Student: The target is a carrier domain-containing protein from Paracoccaceae: MTTADEIEARILDLLSAKVKSETAVTRETNIVADTGLDSVSVMDFVLELEDEFDINIPLDRIAEVKTVADLAKAVQDLGKTS

The starting antibody Fv is: VH: EVQLQQSGPELVKPGASVKMSCKASGYPIFLKAINWVKQSHGKSLEWIGRIDMEDGEAFYNQKFKGKATLTVDKSSRTAHMELRSLTSADSALYFCVRKHNTRRKFNYYWGQGTTVTVSS VL: DILLTQSPAILSVSPGERVSFSCRASQSVSNYLHWYQQRTNGSPRLVIKYASQLNSGIPSRFSGSGSGTDFTLSINSVESEDIADYYCQQDLDIPLTFGGGTKLEIK

Predicted starting complex, target first:
């Protein structure tokens, strides 16, 4: 399993824990539009990702993210830069 | 949780070199930098240096330049430290150490240590 | 290099007593001062971070105070499991430096 696959799988696990059980999440899921999470819950999820991957996600990068796949790409990029 | 597993004890002769390893397993996926610390007899702790696991850039304590060489193998998530021209002063416990620093969490994670004994 | 001087070298106390460990820096490290516990045959573990913040999983009897050059680690009611060596460490500047350690003994 590639690093990108591991990142995406972990993001899906963490997101699934935040949403209602009837909400299916995939790499195409829009984190705001498709999940019903309010802004506090979205930020809590993002902070959990930062702790999980030992990264700091700039607010302007968070604003650009729509889907799980977008977020996985951002996490991968930030993990590789100093 | 990231676990740092260090290589086993080394018994070596004066003048030789030794290379030890520090392997990361578990989470997080990104290892960042690995620091190395010497603990001498009588408990003294000295920072040797650190190495970035992505690009291999290393920073050394001036005291250890010429003694220690830090390298990485990022595909295996393993950092190495080589000590050269060993003397009895190099007999010590050597730790690898990783800093975790996000806006909500801060910790230093230590390996179990590698004992180097230089016998004359 | 920033020199950290710990005192005393040995603290010998009875169970239940309050104990304090001192660390003095040769120049200001602001709050970039951390405290470690190292039990016999163990690796150091972080107990206090940023001078005064209790690390996750550390009993609340541990506390830290100070800033700049003078720092204190305290245990308000010592237990037998607290027998260990204690070190301060600064990470304001490289080289990272450690104090010489204080050994806690229980009489």
């Amino acid at each position: 399993m590639t690093t990108a696959d591991e990142i995406e799988a972990r993001i899906l696990d963490l997101l699934s824990a935040k949403v209602k059980s009837e909400t299916a999440v995939t790499r195409e899921t829009n984190i705001v539009a498709d999940t019903g999470l309010d802004s506090v819950s979205v930020m809590d999820f993002v902070l959990e990702l930062e702790d999980e991957f030992d990264i700091n996600i700039p607010l302007d990068r968070i604003a650009e993210v729509k889907t799980v796949a977008d977020l996985a790409k951002a996490v991968q990029d930030l993990g590789k830069t100093s | 949780e990231v676990q740092l597993q260090q290589s086993g004890p080394e018994l070596v002769k004066p003048g030789a070199s030794v290379k030890m390893s520090c392997k990361a397993s578990g989470y997080p996926i990104f290892l960042k930098a690995i620091n190395w610390v010497k603990q001498s007899h009588g408990k003294s702790l000295e920072w040797i240096g650190r190495i970035d696991m992505e690009d291999g850039e290393a920073f050394y304590n001036q005291k250890f330049k010429g003694k220690a060489t830090l390298t990485v193998d990022k595909s295996s998530r393993t950092a190495h430290m080589e000590l050269r021209s060993l003397t009895s002063a190099d007999s010590a416990l050597y730790f690898c150490v990783r800093k975790h620093n996000t806006r909500r969490k801060f910790n230093y994670y230590w390996g179990q240590g590698t004992t180097v004994t230089v016998s004359s | 290099d920033i020199l950290l001087t710990q005192s005393p070298a040995i603290l010998s106390v009875s169970p239940g007593e309050r104990v304090s460990f001192s660390c003095r820096a040769s120049q200001s490290v602001s709050n970039y001062l951390h405290w470690y516990q190292q039990r016999t045959n163990g690796s150091p573990r972080l107990v206090i971070k940023y001078a005064s913040q209790l690390n996750s999983g550390i009993p609340s009897r541990f506390s830290g105070s100070g800033s700049g050059t003078d720092f204190t680690l305290s245990i308000n009611s010592v237990e037998s499991e607290d027998i260990a060596d204690y070190y301060c460490q600064q990470d304001l500047d490289i080289p990272l430096t450690f104090g010489g350690g204080t050994k806690l003994e229980i009489k």

Tutor: All structures and binding effects here are computed rather than measured, and may be mistaken.

Student: Numbering sequentially along each chain, suppose HC Y27F+R103P+R104K+K105R were present. Would this become a poorer binder?

Tutor: Yes, a poorer one, by prediction. In CDR-H3, HC Arg103 pairs with target Glu50, and HC Arg104 with target Asp44 and Asp51. Proline removes a positive charge and constrains the backbone, which may matter, but the variant has no reliable pose to inspect.

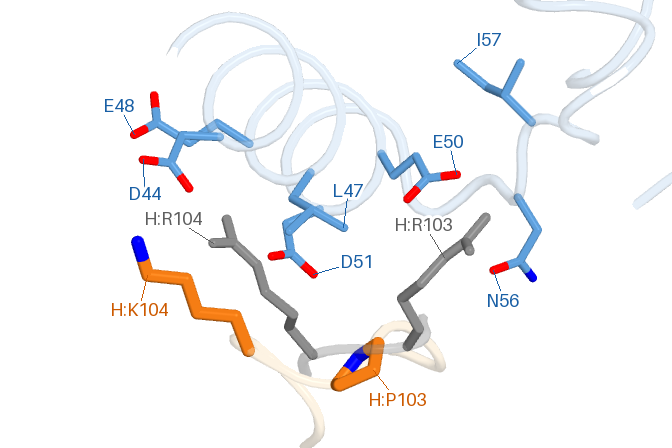
HC R103P and R104K near target Asp44, Glu50 and Asp51, with old side chains gray, new ones orange and target residues blue. Each close-up shows one of several predicted models, with close polar atoms joined by dashes; a bond that most other predictions lack is treated as absent in the text.

Student: Does HC N101Y bind less well than the incumbent, our best design so far?

Tutor: Yes, it is predicted to bind less well. HC Asn101 hydrogen-bonds to target Asp54 through its backbone, which tyrosine could also do. With the variant's placement uncertain, the contacts offer no explanation.

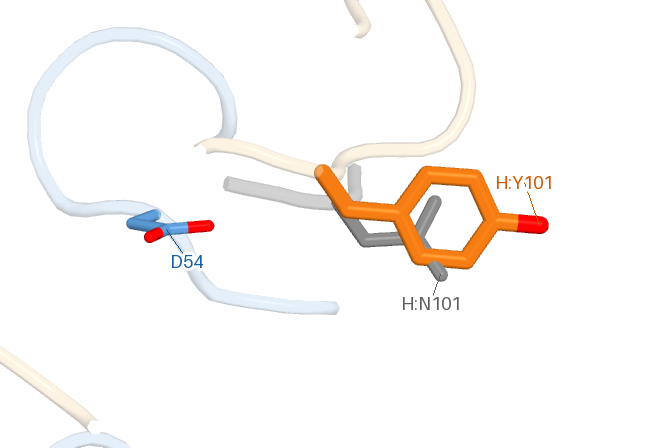
HC N101Y beside target Asp54.

Student: Would HC T102S hurt the grip?

Tutor: No, it should improve it greatly, and this becomes the incumbent. Serine keeps threonine's hydrogen bond to target Asp51, and adds packing against target Glu50 and a backbone bond to Asp54. The binder shifts, bringing HC Asn101 against target Ile55 while CDR-H1 loses some packing. Shedding a methyl group may let CDR-H3 settle more closely.

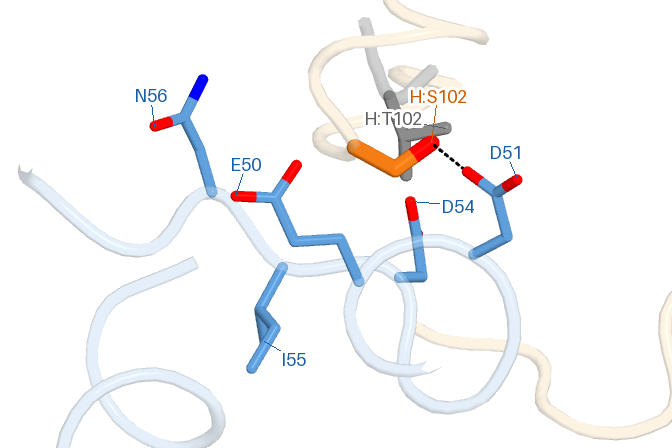
HC T102S with target Glu50, Asp51 and Asp54.

Student: What does HC R103F+K105G do to binding?

Tutor: It sharply weakens predicted binding, leaving no trustworthy pose. Phenylalanine cannot reproduce HC Arg103's salt bridge to target Glu50, and glycine lacks the side chain HC Lys105 rests on target Asp51. Losing two positive charges probably suits this acidic surface badly.

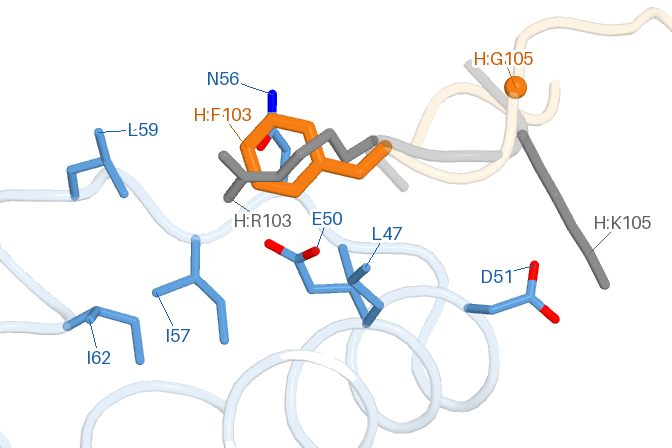
HC R103F and K105G near target Leu47, Glu50 and Asp51.

Student: Suppose HC F30W+H100Q+N101I+R104N were present. Would the binder be poorer?

Tutor: Yes, much poorer in the prediction. HC Trp30 extends beyond target Phe53 to Thr2, Ile7, Val75 and Gly79, and HC 100 and 101 keep their contacts. However, HC Asn104 gives up arginine's salt bridge to target Asp51 and packing on Leu47, the likeliest cost.

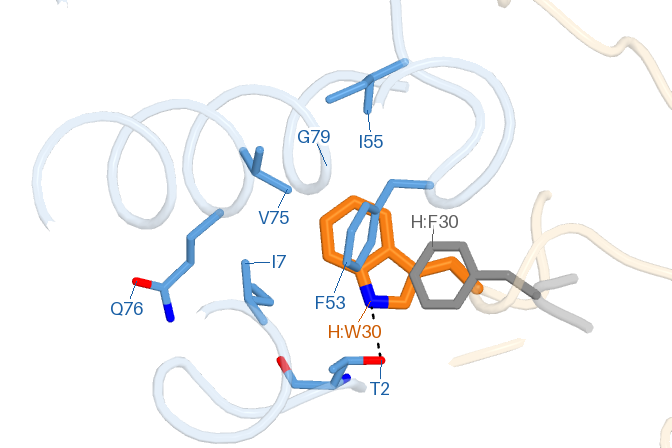
HC F30W among target Ile7, Phe53, Val75 and Gly79.

Student: Does HC F30W alone bind less well than the incumbent?

Tutor: No, about as well, by prediction, so the incumbent stays. The larger CDR-H1 ring adds target Thr2 and Ile7 to Phe53 without evident benefit. That points to the other mutations, or the combination, for the previous loss.

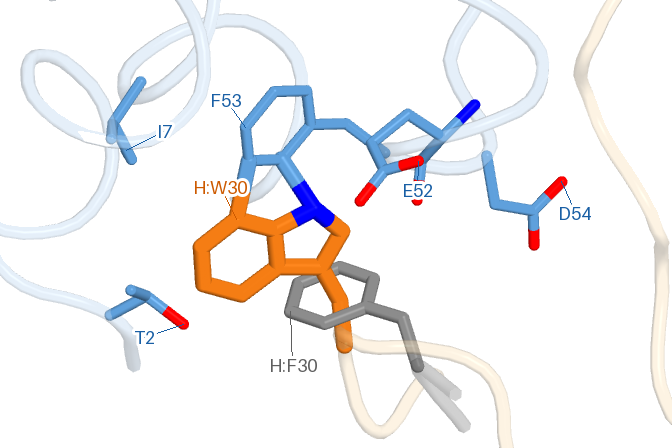
HC F30W beside target Thr2, Ile7 and Phe53.

Student: Would HC R50K+R98Y+R103S+K105R hurt the grip?

Tutor: Yes, it is expected to weaken binding. HC Tyr98 and Ser103 offer hydrogen bonds where the arginines form salt bridges to target Asp54 and Glu50. HC Arg105 gains a bridge to target Asp51, apparently too little compensation, and HC Lys50 only grazes target Ser82.

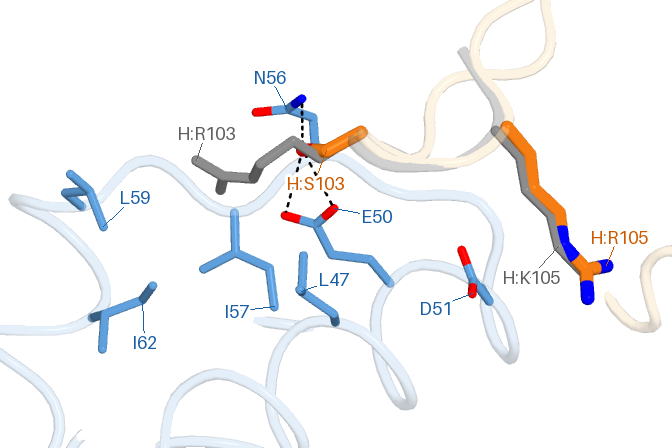
HC R103S and K105R near target Glu50, Asp51 and Asn56.

Student: What does HC P28R+F30W+H100S+N101Y do to binding?

Tutor: It strengthens predicted binding, and all four mutations carry forward. HC Trp30 now spans target Ile7, Phe53, Val75, Gln76 and Gly79, a largely nonpolar patch formed by helices. HC Tyr101 keeps the backbone bond to target Asp54 and lies against Ile55 and Ser82. HC Arg28 and Ser100 make only glancing contact. Neither aromatic mutation helped alone in earlier designs, so context seems important, and no single change earns the credit.

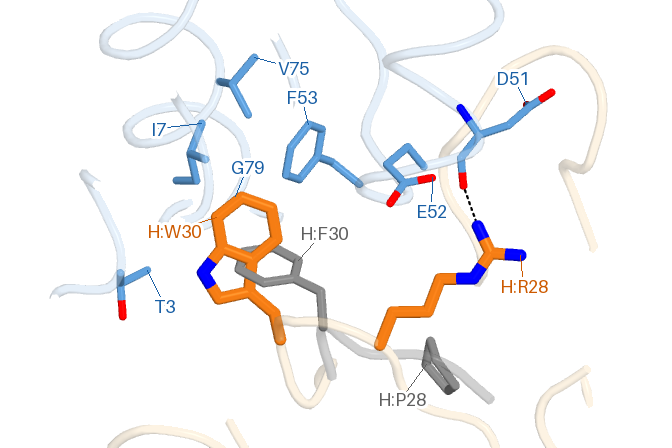
HC F30W and P28R near target Ile7, Asp51, Phe53 and Val75, with the old binder overlaid on the new pose.

Student: Suppose HC I29W+LC P95Q were present. Would the binder be poorer?

Tutor: No, a better one is predicted, and it becomes the incumbent. HC Ile29 touches only target Phe53. Tryptophan, with its broad ring and hydrogen-bond donor, also covers target Thr2, Glu6, Ile7 and Arg10 and bonds to Glu52. HC Arg28 gains a salt bridge to target Glu52, though near the like-charged Arg10. LC 95 makes no steady contact either way, so tryptophan is the likelier contributor, without being isolated.

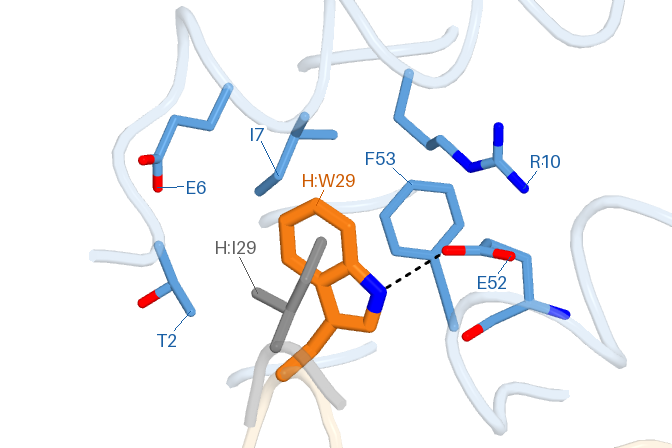
HC I29W among target Glu6, Ile7, Arg10, Glu52 and Phe53.

Student: Does HC W29L+W30F+Y101N+S102T bind less well than the incumbent?

Tutor: Yes, far less well in the model, with no dependable pose. Three aromatic side chains shrink and the methyl group returns at HC 102. Reduced packing around target Ile7 and Phe53, plus a crowded CDR-H3, is plausible but cannot be confirmed.

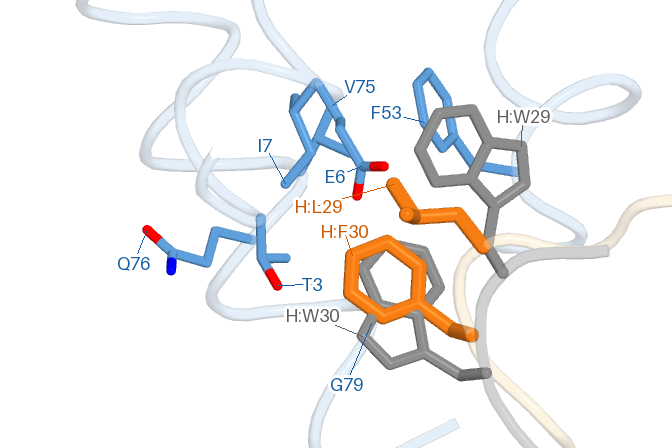
HC W29L and W30F near target Ile7, Phe53 and Val75.

Student: Would HC W30F+S100V+S102N+R104N hurt the grip?

Tutor: Yes, it should weaken binding severely. HC Phe30 keeps tryptophan's partners, and HC Val100 remains marginal. The visible damage lies further along CDR-H3: Asn102 loses serine's hydrogen bond to target Asp51, and Asn104 loses arginine's hold on target Asp51 and Leu47. Abandoning that aspartate probably matters most.

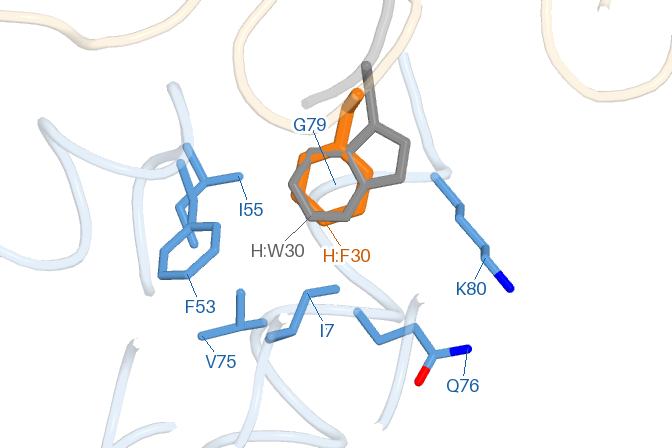
HC W30F against target Ile7, Phe53, Val75 and Gln76.

Student: What does HC W29V+K32L do to binding?

Tutor: It greatly weakens predicted binding. HC Val29 keeps none of tryptophan's steady contacts, and HC Arg28's bridge to target Glu52 disappears. HC Leu32 still touches target Asp54 but, lacking lysine's amino group, no longer bonds to its backbone or to Ser82. Either mutation could be costly.

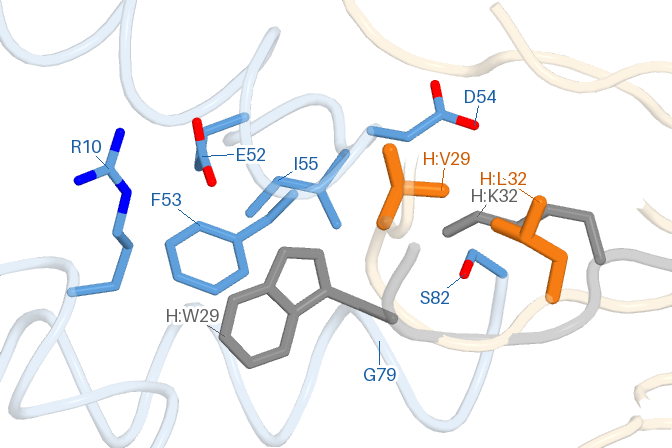
HC W29V and K32L near target Glu52, Phe53, Asp54 and Ser82.

Student: Suppose HC S100N+S102H were present. Would the binder be poorer?

Tutor: Yes, far poorer, as computed. HC 100 stays peripheral. HC His102 packs more widely than serine, but bonds to target Asp51's backbone instead of its side chain. HC Arg103 loses its backbone bond to target Glu50, and HC Lys105 leaves Asp51. I infer that the ring disturbs its neighbours.

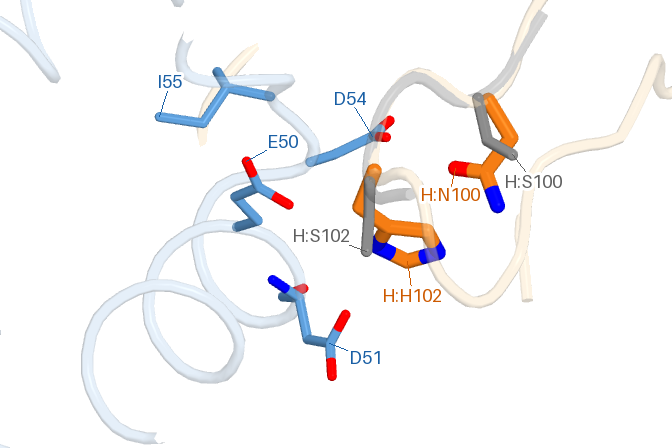
HC S102H and S100N beside target Glu50, Asp51 and Asp54.

Student: Does HC R28K+R103P+R104L+K105T bind less well than the incumbent?

Tutor: Yes, less well, by prediction. HC Lys28 keeps the bridge to target Glu52 without crowding Arg10, and HC Thr105 hydrogen-bonds to target Asp51. But HC Pro103 and Leu104 offer only packing, forfeiting the bridges to target Glu50 and Asp51, which probably outweighs those gains.

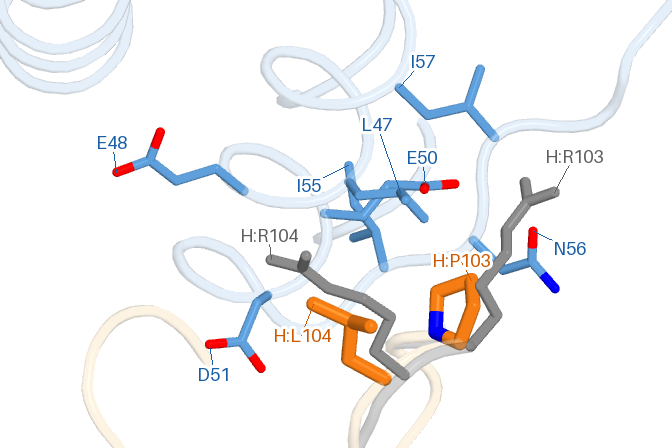
HC R103P and R104L near target Leu47, Glu50, Asp51 and Asn56.

Student: Would HC W30Y+R103N hurt the grip?

Tutor: Yes, weaker binding is expected. HC Tyr30 keeps target Ile7 and Gly79 but loses Phe53, Val75 and Gln76. HC Asn103 hydrogen-bonds to target Glu50 and Asn56, yet lacks arginine's charge and its packing on Leu47. Both changes could contribute.

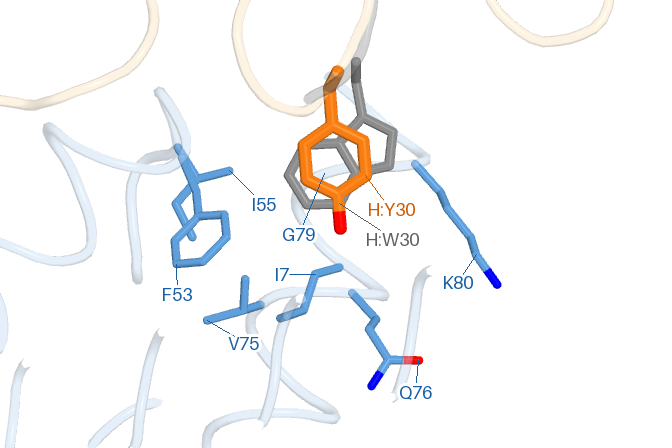
HC W30Y near target Ile7, Phe53, Val75 and Gly79.

Student: What does HC K32Q+S102N do to binding?

Tutor: It weakens binding greatly in the model. HC Gln32 still bonds to the target backbone, though no longer to Ser82, and HC Asn102 retains serine's contacts. Yet the binder shifts, taking HC Trp30 off target Val75, Gln76 and Gly79. Preserving local bonds seems insufficient when packing elsewhere suffers.

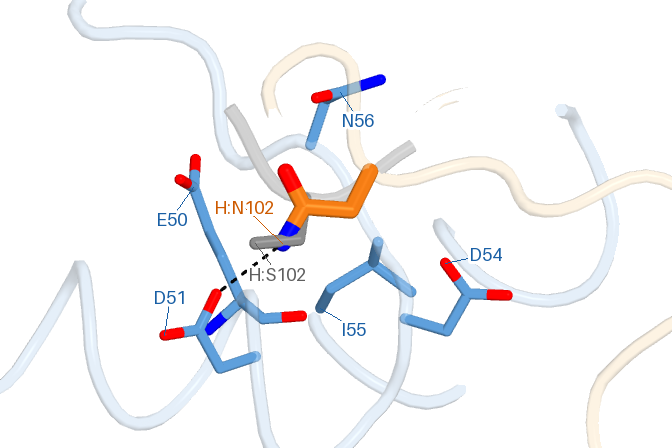
HC S102N with target Glu50, Asp51 and Asp54.

Student: Suppose HC R98Q+S102Y were present. Would the binder be poorer?

Tutor: Yes, a much poorer one is predicted, with no credible pose. Glutamine cannot supply HC Arg98's salt bridge to target Asp54, and tyrosine may be too bulky for serine's place beside target Glu50 and Asp51.

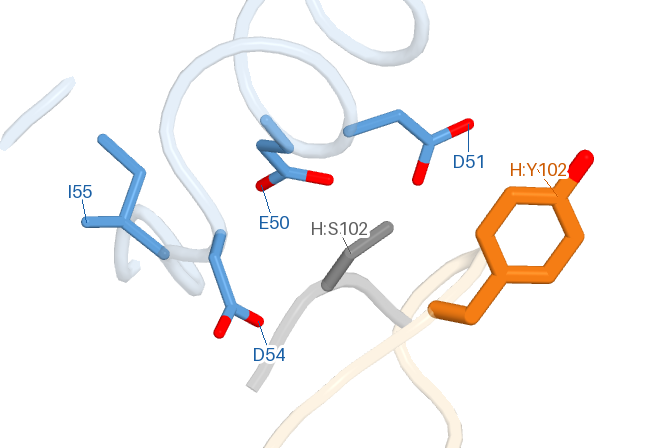
HC S102Y near target Glu50, Asp51 and Asp54.

Student: Does HC R28Y+A33L+Y101L+R103M bind less well than the incumbent?

Tutor: Yes, far less well, by prediction. HC Leu101 keeps tyrosine's contacts, and HC 33 still just brushes target Ser82. HC Tyr28 loses the bridge to target Glu52, while HC Met103 trades arginine's whole network for packing on target Asn56. The lost charge pairs are the likeliest explanation.

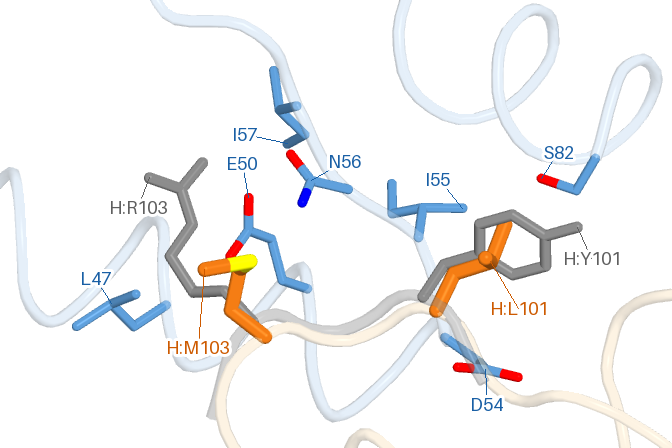
HC Y101L and R103M near target Glu50, Ile55, Asn56 and Ser82.

Student: Which design is best overall?

Tutor: The one with HC P28R+I29W+F30W+H100S+N101Y+T102S and LC P95Q. It has a confidently modelled interface and is predicted to bind far better than the start: VH: EVQLQQSGPELVKPGASVKMSCKASGYRWWLKAINWVKQSHGKSLEWIGRIDMEDGEAFYNQKFKGKATLTVDKSSRTAHMELRSLTSADSALYFCVRKSYSRRKFNYYWGQGTTVTVSS VL: DILLTQSPAILSVSPGERVSFSCRASQSVSNYLHWYQQRTNGSPRLVIKYASQLNSGIPSRFSGSGSGTDFTLSINSVESEDIADYYCQQDLDIQLTFGGGTKLEIK

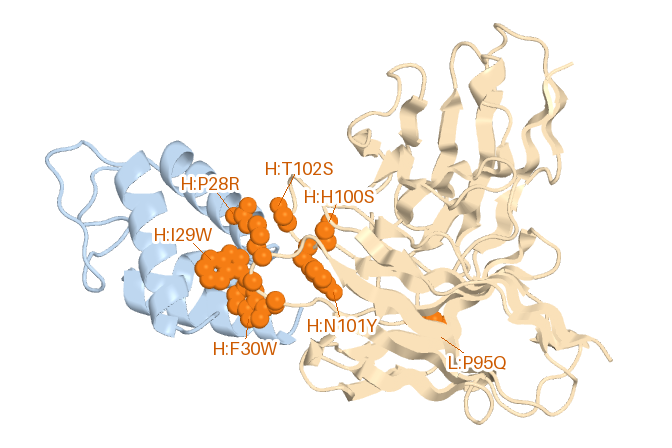
The final complex, with the target pale blue, the binder pale orange and side chains that differ from the start as orange spheres.

Student: What does this target want from a binder?

Tutor: The predictions favor two kinds of contact, both from the HC. Large aromatics at 29 and 30 cover the patch around target Ile7 and Phe53. Positive side chains meet the acidic stretch: HC Arg28 with target Glu52, Arg98 with Asp54, Arg103 with Glu50, and Arg104 with Asp51. HC Lys32 and Tyr101 hold the target loop at Asp54, the tyrosine also covering Ile55.

Small, polar serine at HC 102 is the clearest preference, since its gain comes from a single mutation. The predictions suggest avoiding anything larger there, shrinking HC Trp29, or removing the charges at HC 32, 98, 103 and 104, although most of that evidence comes from combined mutations.